# Varying a nanobody against a Streptomyces acyl carrier protein

The target is an acyl carrier protein from Streptomyces, one of a family of small proteins that hold growing acyl chains during biosynthesis. The site is a mostly helical surface where several leucines lie among polar and acidic residues.

Target sequence: MTSHQERELLDDVSILLKSVDGTFDPQRIAPDAHLLSLTLGSLQLLEFLNRLEERFSISIPDEDLVVDRFSTLEKIVAYVAARQAATGGGR

Starting nanobody: EVQLVESGGGLVQPGRSLTLSCAASGFTVSTAIMGWYRQAPGKQRELVAAIDLSYIVYADSVKGRFTISRDNAKNSIYLQMNSLRPEDTALYYCAADVDLTGYLYWGQGTQVTVSS

Residues are numbered sequentially along each chain, without an antibody numbering scheme. Every structure and every change in binding here comes from a computer prediction, and none is measured.

In the starting design, target Leu43 is surrounded by binder Ile33, Tyr37, Asp97 and Leu104. The binder's CDR2 loop covers target Leu46 and reaches along the helix to Asn50 and Glu53. Binder Tyr58, Asp60 and Lys63 meet a second stretch of the target, between Asp62 and Asp68. Each mutant is made from the running best, which at first is this design.

1. I33F, in CDR1, makes a far poorer predicted binder. The original isoleucine rests against target Leu43 and Leu46, while the mutant cannot be placed on the target with confidence. Phenylalanine is also hydrophobic, so the likely trouble is fitting a larger, rigid ring against the two leucines.

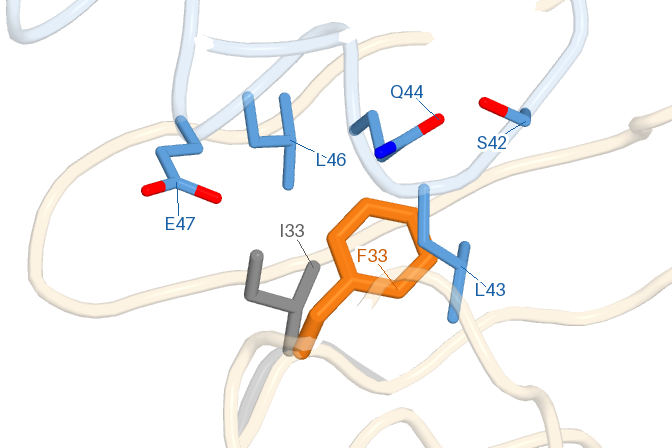
I33F is overlaid on the earlier design's pose, with the old side chain gray, the new one orange and target residues, including Leu43 and Leu46, blue. Only one of the repeated predictions is pictured each time, with dashes for its possible hydrogen bonds; the text counts only contacts that most of the models share.

2. With D52F in CDR2, predicted binding falls sharply. Binder Asp52 lies against target Leu46, which might seem a good partner for an aromatic ring, but no reliable complex emerges. The ring may need more room than this spot offers.

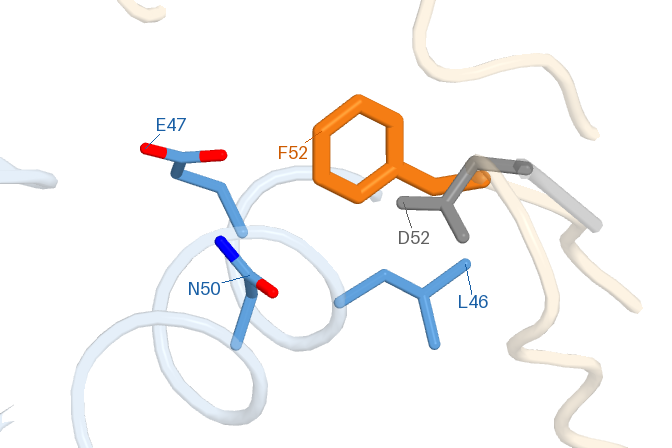
D52F is shown beside target Leu46, Glu47 and Asn50.

3. The CDR3 mutation L104F gives a much poorer predicted binder, so the starting design remains the running best. Binder Leu104 touches target Leu43. The mutant's placement is too uncertain to read contacts from, though a ring could plausibly crowd the residues around that leucine.

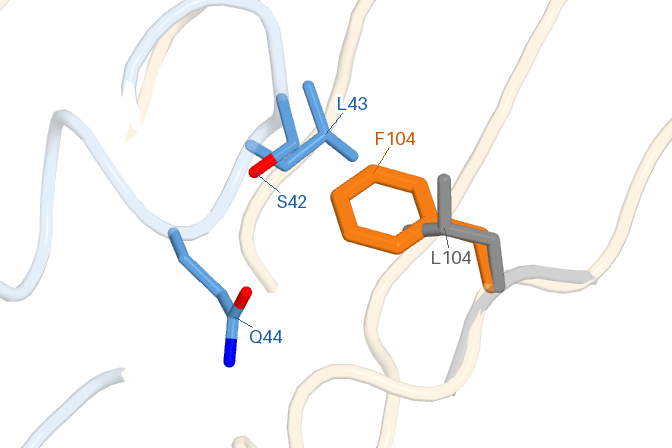
L104F is overlaid on the earlier design's pose near target Ser42, Leu43 and Gln44.

4. Y55K, in CDR2, produces a far better predicted binder and becomes the running best. The tyrosine lay across target Leu46, Leu49, Asn50, Glu53 and Leu65, hydrogen bonding to Glu53 and to the backbone of Leu49 and Asn50. Lysine still lies against those leucines, hydrogen bonds to Asn50 and forms a salt bridge with Glu53. Binder Asp52 and Ser54 also gain hydrogen bonds to target Asn50. Lysine probably suits this spot because its hydrocarbon stem matches the leucines while its positive tip matches the acid beside them.

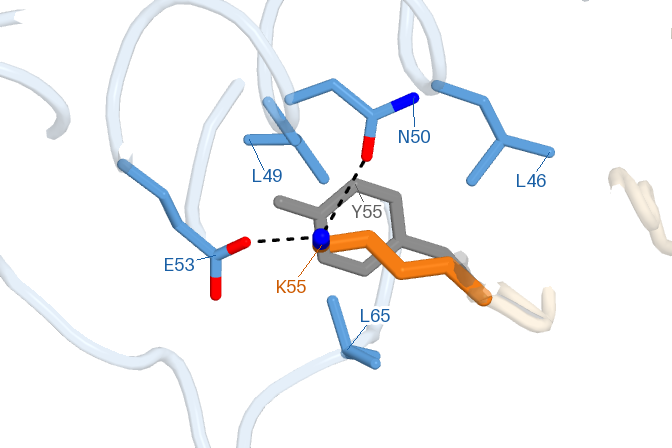
Y55K is shown with target Leu46, Leu49, Asn50, Glu53 and Leu65.

5. Adding L104E in CDR3 makes a better predicted binder, and the running best now carries both Y55K and L104E. Glutamate touches target Leu43 as leucine did, and binder Tyr37 picks up a contact with target Ser42. No salt bridge appears, so the contacts explain the gain only in part. A small adjustment in the local fit may contribute.

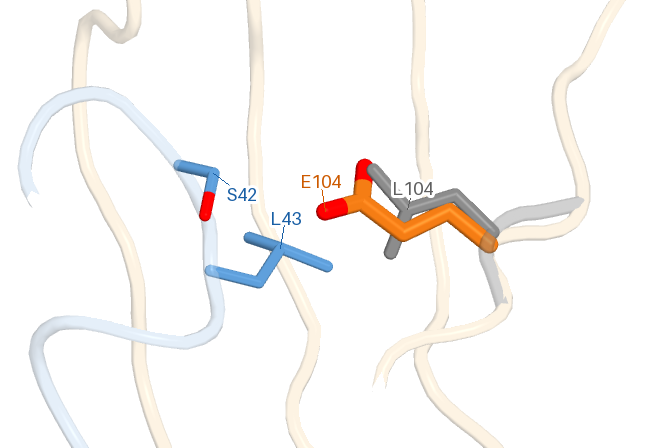
L104E appears next to target Ser42 and Leu43.

6. I56V, in CDR2, leaves predicted binding about the same and is not kept. Isoleucine and valine both just graze target Leu65, so removing one carbon takes little from the interface.

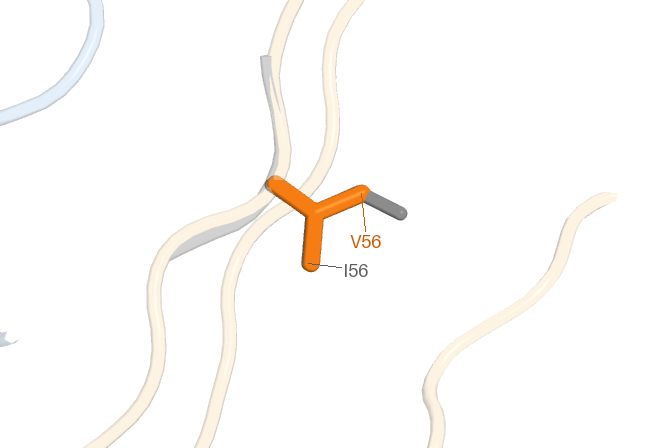
I56V is shown with no target residue near enough to draw.

7. Back at the preceding CDR2 position, K55I is a far poorer predicted binder. Isoleucine keeps contact with target Leu46, Leu49 and Leu65 and rests against Asn50, but it loses the hydrogen bond to Asn50 and the salt bridge with Glu53. Covering the leucines is apparently not enough, and much of lysine's value seems to lie in its charged end.

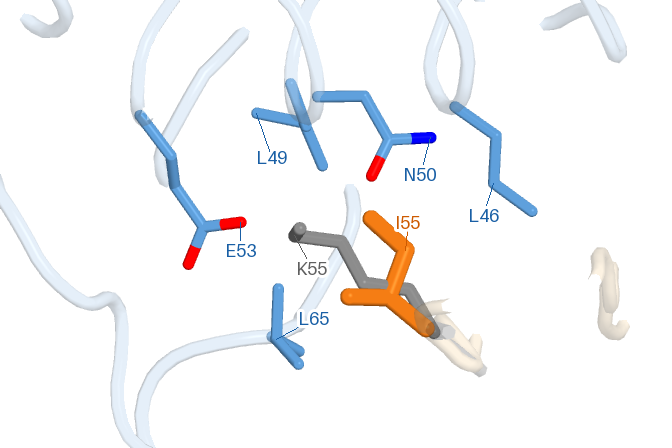
K55I is drawn among target Leu46, Leu49, Asn50, Glu53 and Leu65.

8. Predicted binding is essentially unchanged by Y58F in CDR2, and the running best keeps its tyrosine. Either residue forms backbone-to-backbone hydrogen bonds with target Leu65 and Val67. Those bonds do not involve the side chain's hydroxyl, which is probably why it can go at no clear cost.

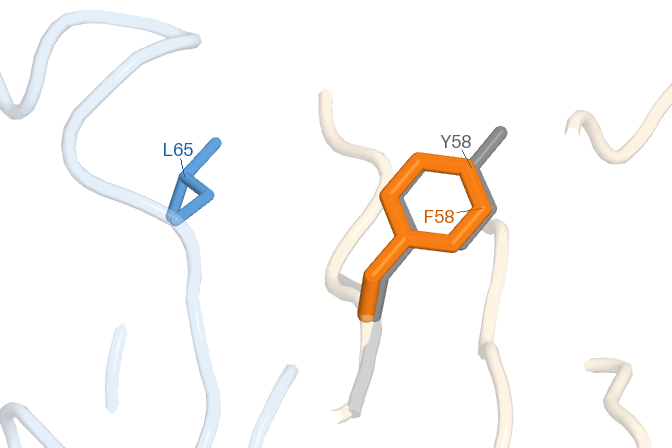
Y58F is shown alongside target Leu65.

9. A95V, at the base of CDR3, yields a poorer predicted binder. Alanine only brushes target Leu43, whereas valine presses against it, and binder Glu104 loses its own contact with that leucine. The added bulk seems to disturb an existing fit, so a new hydrophobic contact need not be a gain.

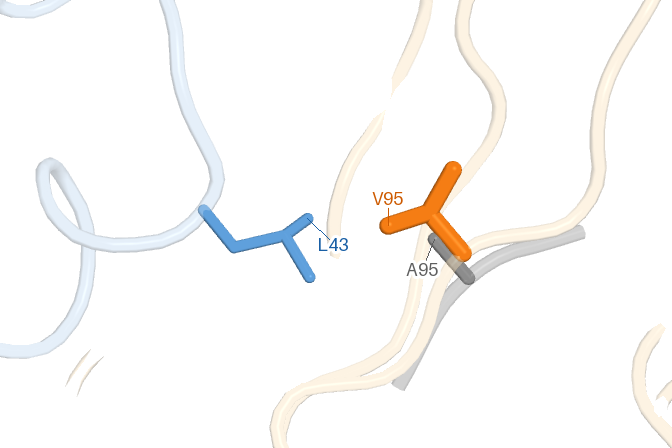
A95V is drawn next to target Leu43.

10. A95M, at the same position, is a much poorer predicted binder than the running best. Methionine reaches target Leu43, which alanine hardly did, and binder Asp97 gains contact with it too. However, binder Tyr37 loses its packing on Leu43, and its hydrogen bond moves from the backbone of target Leu43 to that of Ser42. Binder Ile33 also comes away from target Leu46. The longer side chain appears to push the helix out of its seat.

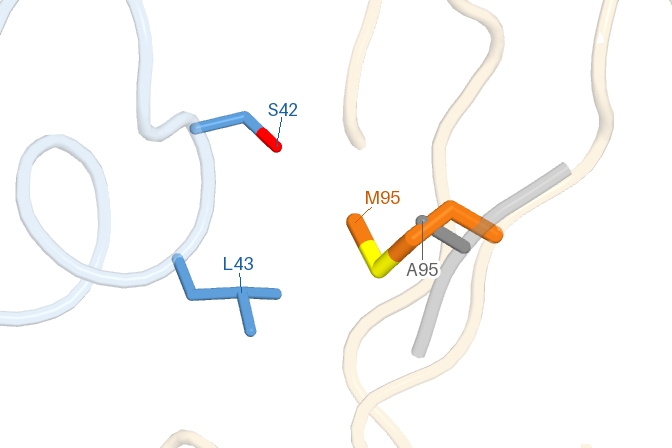
A95M appears with target Ser42 and Leu43.

11. The CDR2 mutation K55R gives a poorer predicted binder. Arginine preserves the salt bridge with target Glu53 and the contacts with Leu46 and Leu65, but gives up Leu49 and the hydrogen bond to Asn50. Positive charge thus seems to be only part of the requirement, with lysine's compact tip fitting better than arginine's broad, flat one.

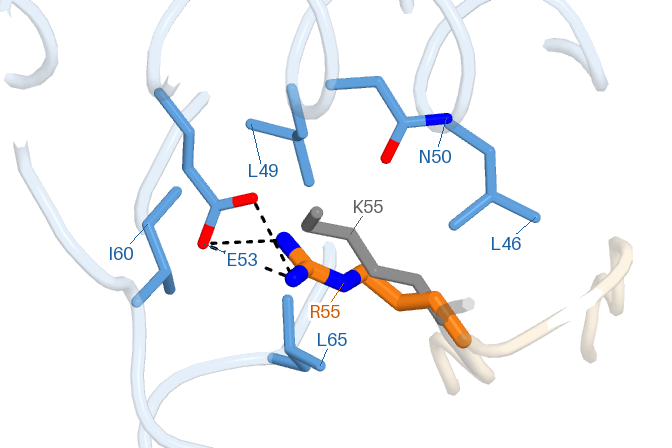
K55R is shown with nearby target residues, including Leu49, Asn50 and Glu53.

12. G35M, in CDR1, lowers predicted binding steeply. Binder Gly35 sits at the very edge of contact with target Leu43, and the mutant has no dependable docked arrangement. Having no side chain, glycine may leave space for the leucine that methionine would fill.

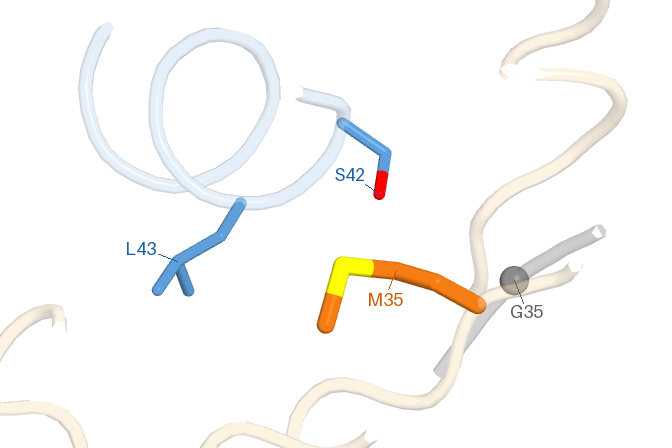
G35M is drawn beside target Ser42 and Leu43.

13. With D52V in CDR2, the nanobody is a far poorer predicted binder. In the running best, Asp52 both touches target Leu46 and hydrogen bonds to target Asn50. Valine's side chain cannot make that bond and its branched shape may fit badly, but the modelled complex is too uncertain to confirm either explanation.

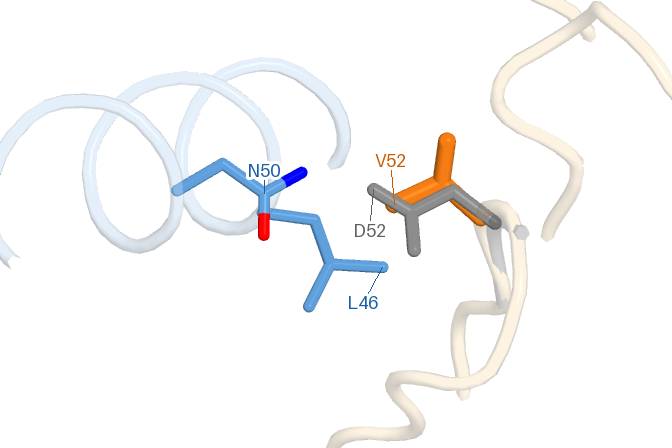
D52V is shown near target Leu46 and Asn50.

14. M34I, in CDR1, makes no real difference to predicted binding and is not carried forward. Both residues make only glancing contact with target Leu43. This side chain usually points into a nanobody's own core, which may explain why it tolerates a change when its neighbors Ile33 and Gly35 did not.

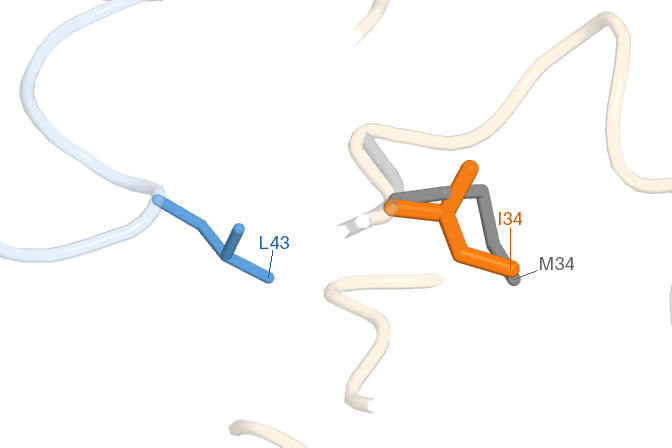
M34I appears with target Leu43.

15. The CDR2 mutant I56K is about as good a predicted binder as the running best, which stays as it is. Lysine, like isoleucine, scarcely reaches target Leu65. Binder Lys55 loses its contact with target Leu49 at no evident cost, suggesting that this contact is a minor part of its role.

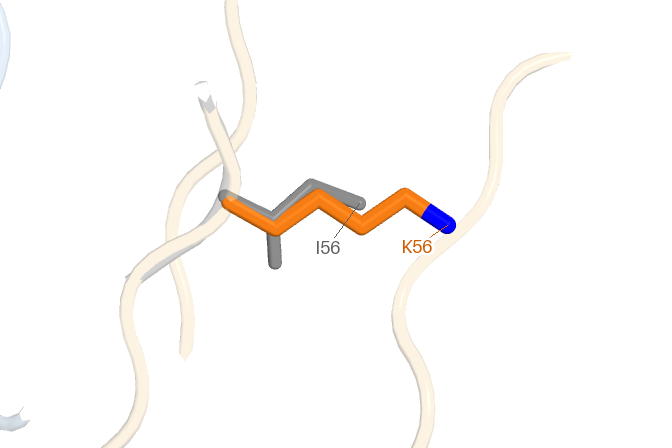
I56K is drawn alone, with no target residue close by.

16. D52H, also in CDR2, results in a poorer predicted binder. Histidine still touches target Leu46 but lacks aspartate's hydrogen bond to target Asn50. Binder Lys55 loses its own bond to Asn50 and its contact with target Leu49, while binder Leu47 parts from target Ser42. Together with the phenylalanine and valine mutants, this suggests that aspartate's small size and polarity both matter here.

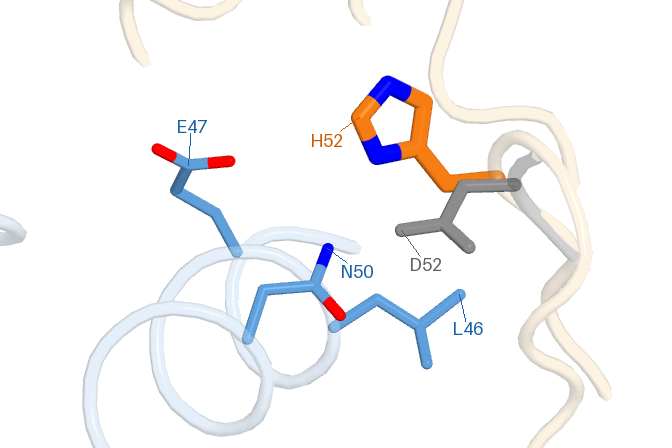
D52H is shown with target Leu46, Glu47 and Asn50.

17. A95F, in CDR3, makes a far poorer predicted binder. Alanine's light touch on target Leu43 gives way to a complex that cannot be modelled confidently. All three larger residues tried here do worse than alanine, which points to a shortage of space.

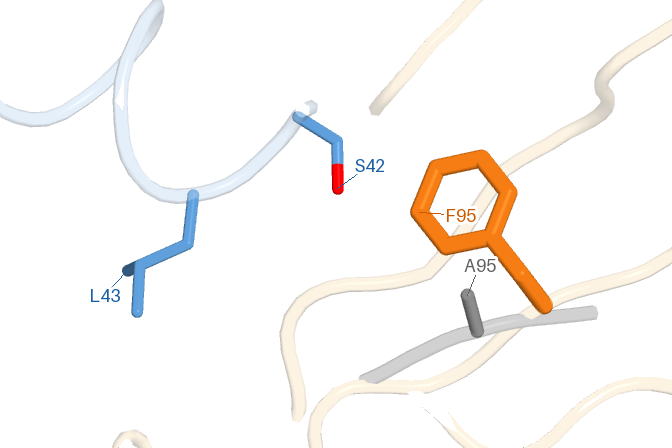
A95F is drawn near target Ser42 and Leu43.

18. Predicted binding drops a long way with E104W in CDR3. Glutamate sits against target Leu43, while the tryptophan mutant finds no convincing position on the target. As with phenylalanine earlier, an aromatic ring is probably too bulky for this spot.

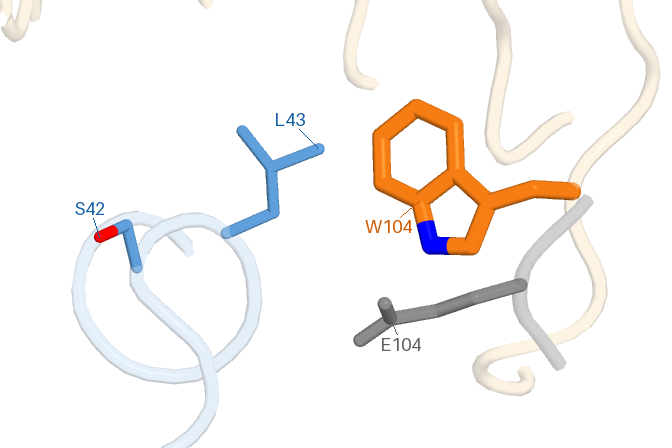
E104W appears beside target Ser42 and Leu43.

The best design overall carries Y55K and L104E. It is a far better predicted binder than the start, and its modelled interface is moderately confident.

Final nanobody: EVQLVESGGGLVQPGRSLTLSCAASGFTVSTAIMGWYRQAPGKQRELVAAIDLSKIVYADSVKGRFTISRDNAKNSIYLQMNSLRPEDTALYYCAADVDLTGYEYWGQGTQVTVSS

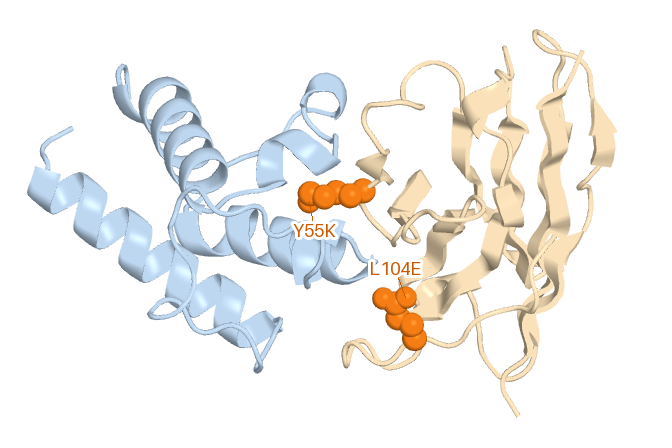
The whole final complex shows the target in pale blue and the binder in pale orange, with the side chains changed by Y55K and L104E as orange spheres.

The predictions favor a binder that fits closely around target Leu43 and Leu46 and supplies polar partners for target Asn50 and Glu53. The clearest preference is for lysine at binder position 55, where it lies along the leucines and reaches both polar residues. Tyrosine, isoleucine and arginine all do less well. Nearby, binder Asp52 and Ser54 add hydrogen bonds to target Asn50, and aspartate outperforms every replacement tried at 52.

Around target Leu43, the predictions favor binder Ile33, very small residues at 35 and 95, and glutamate over leucine at 104, with Tyr37 bonding to the target's backbone. The main thing to avoid is extra bulk here, especially aromatic rings at 33, 95 or 104 and methionine at 35 or 95.

Along the target's Leu65 to Val67 stretch, binder Val57 provides hydrophobic packing, though it was never varied, and position 58 bonds through its backbone with either tyrosine or phenylalanine. Binder positions 34 and 56 hardly meet the target, and the mutations tried there leave predicted binding about where it was.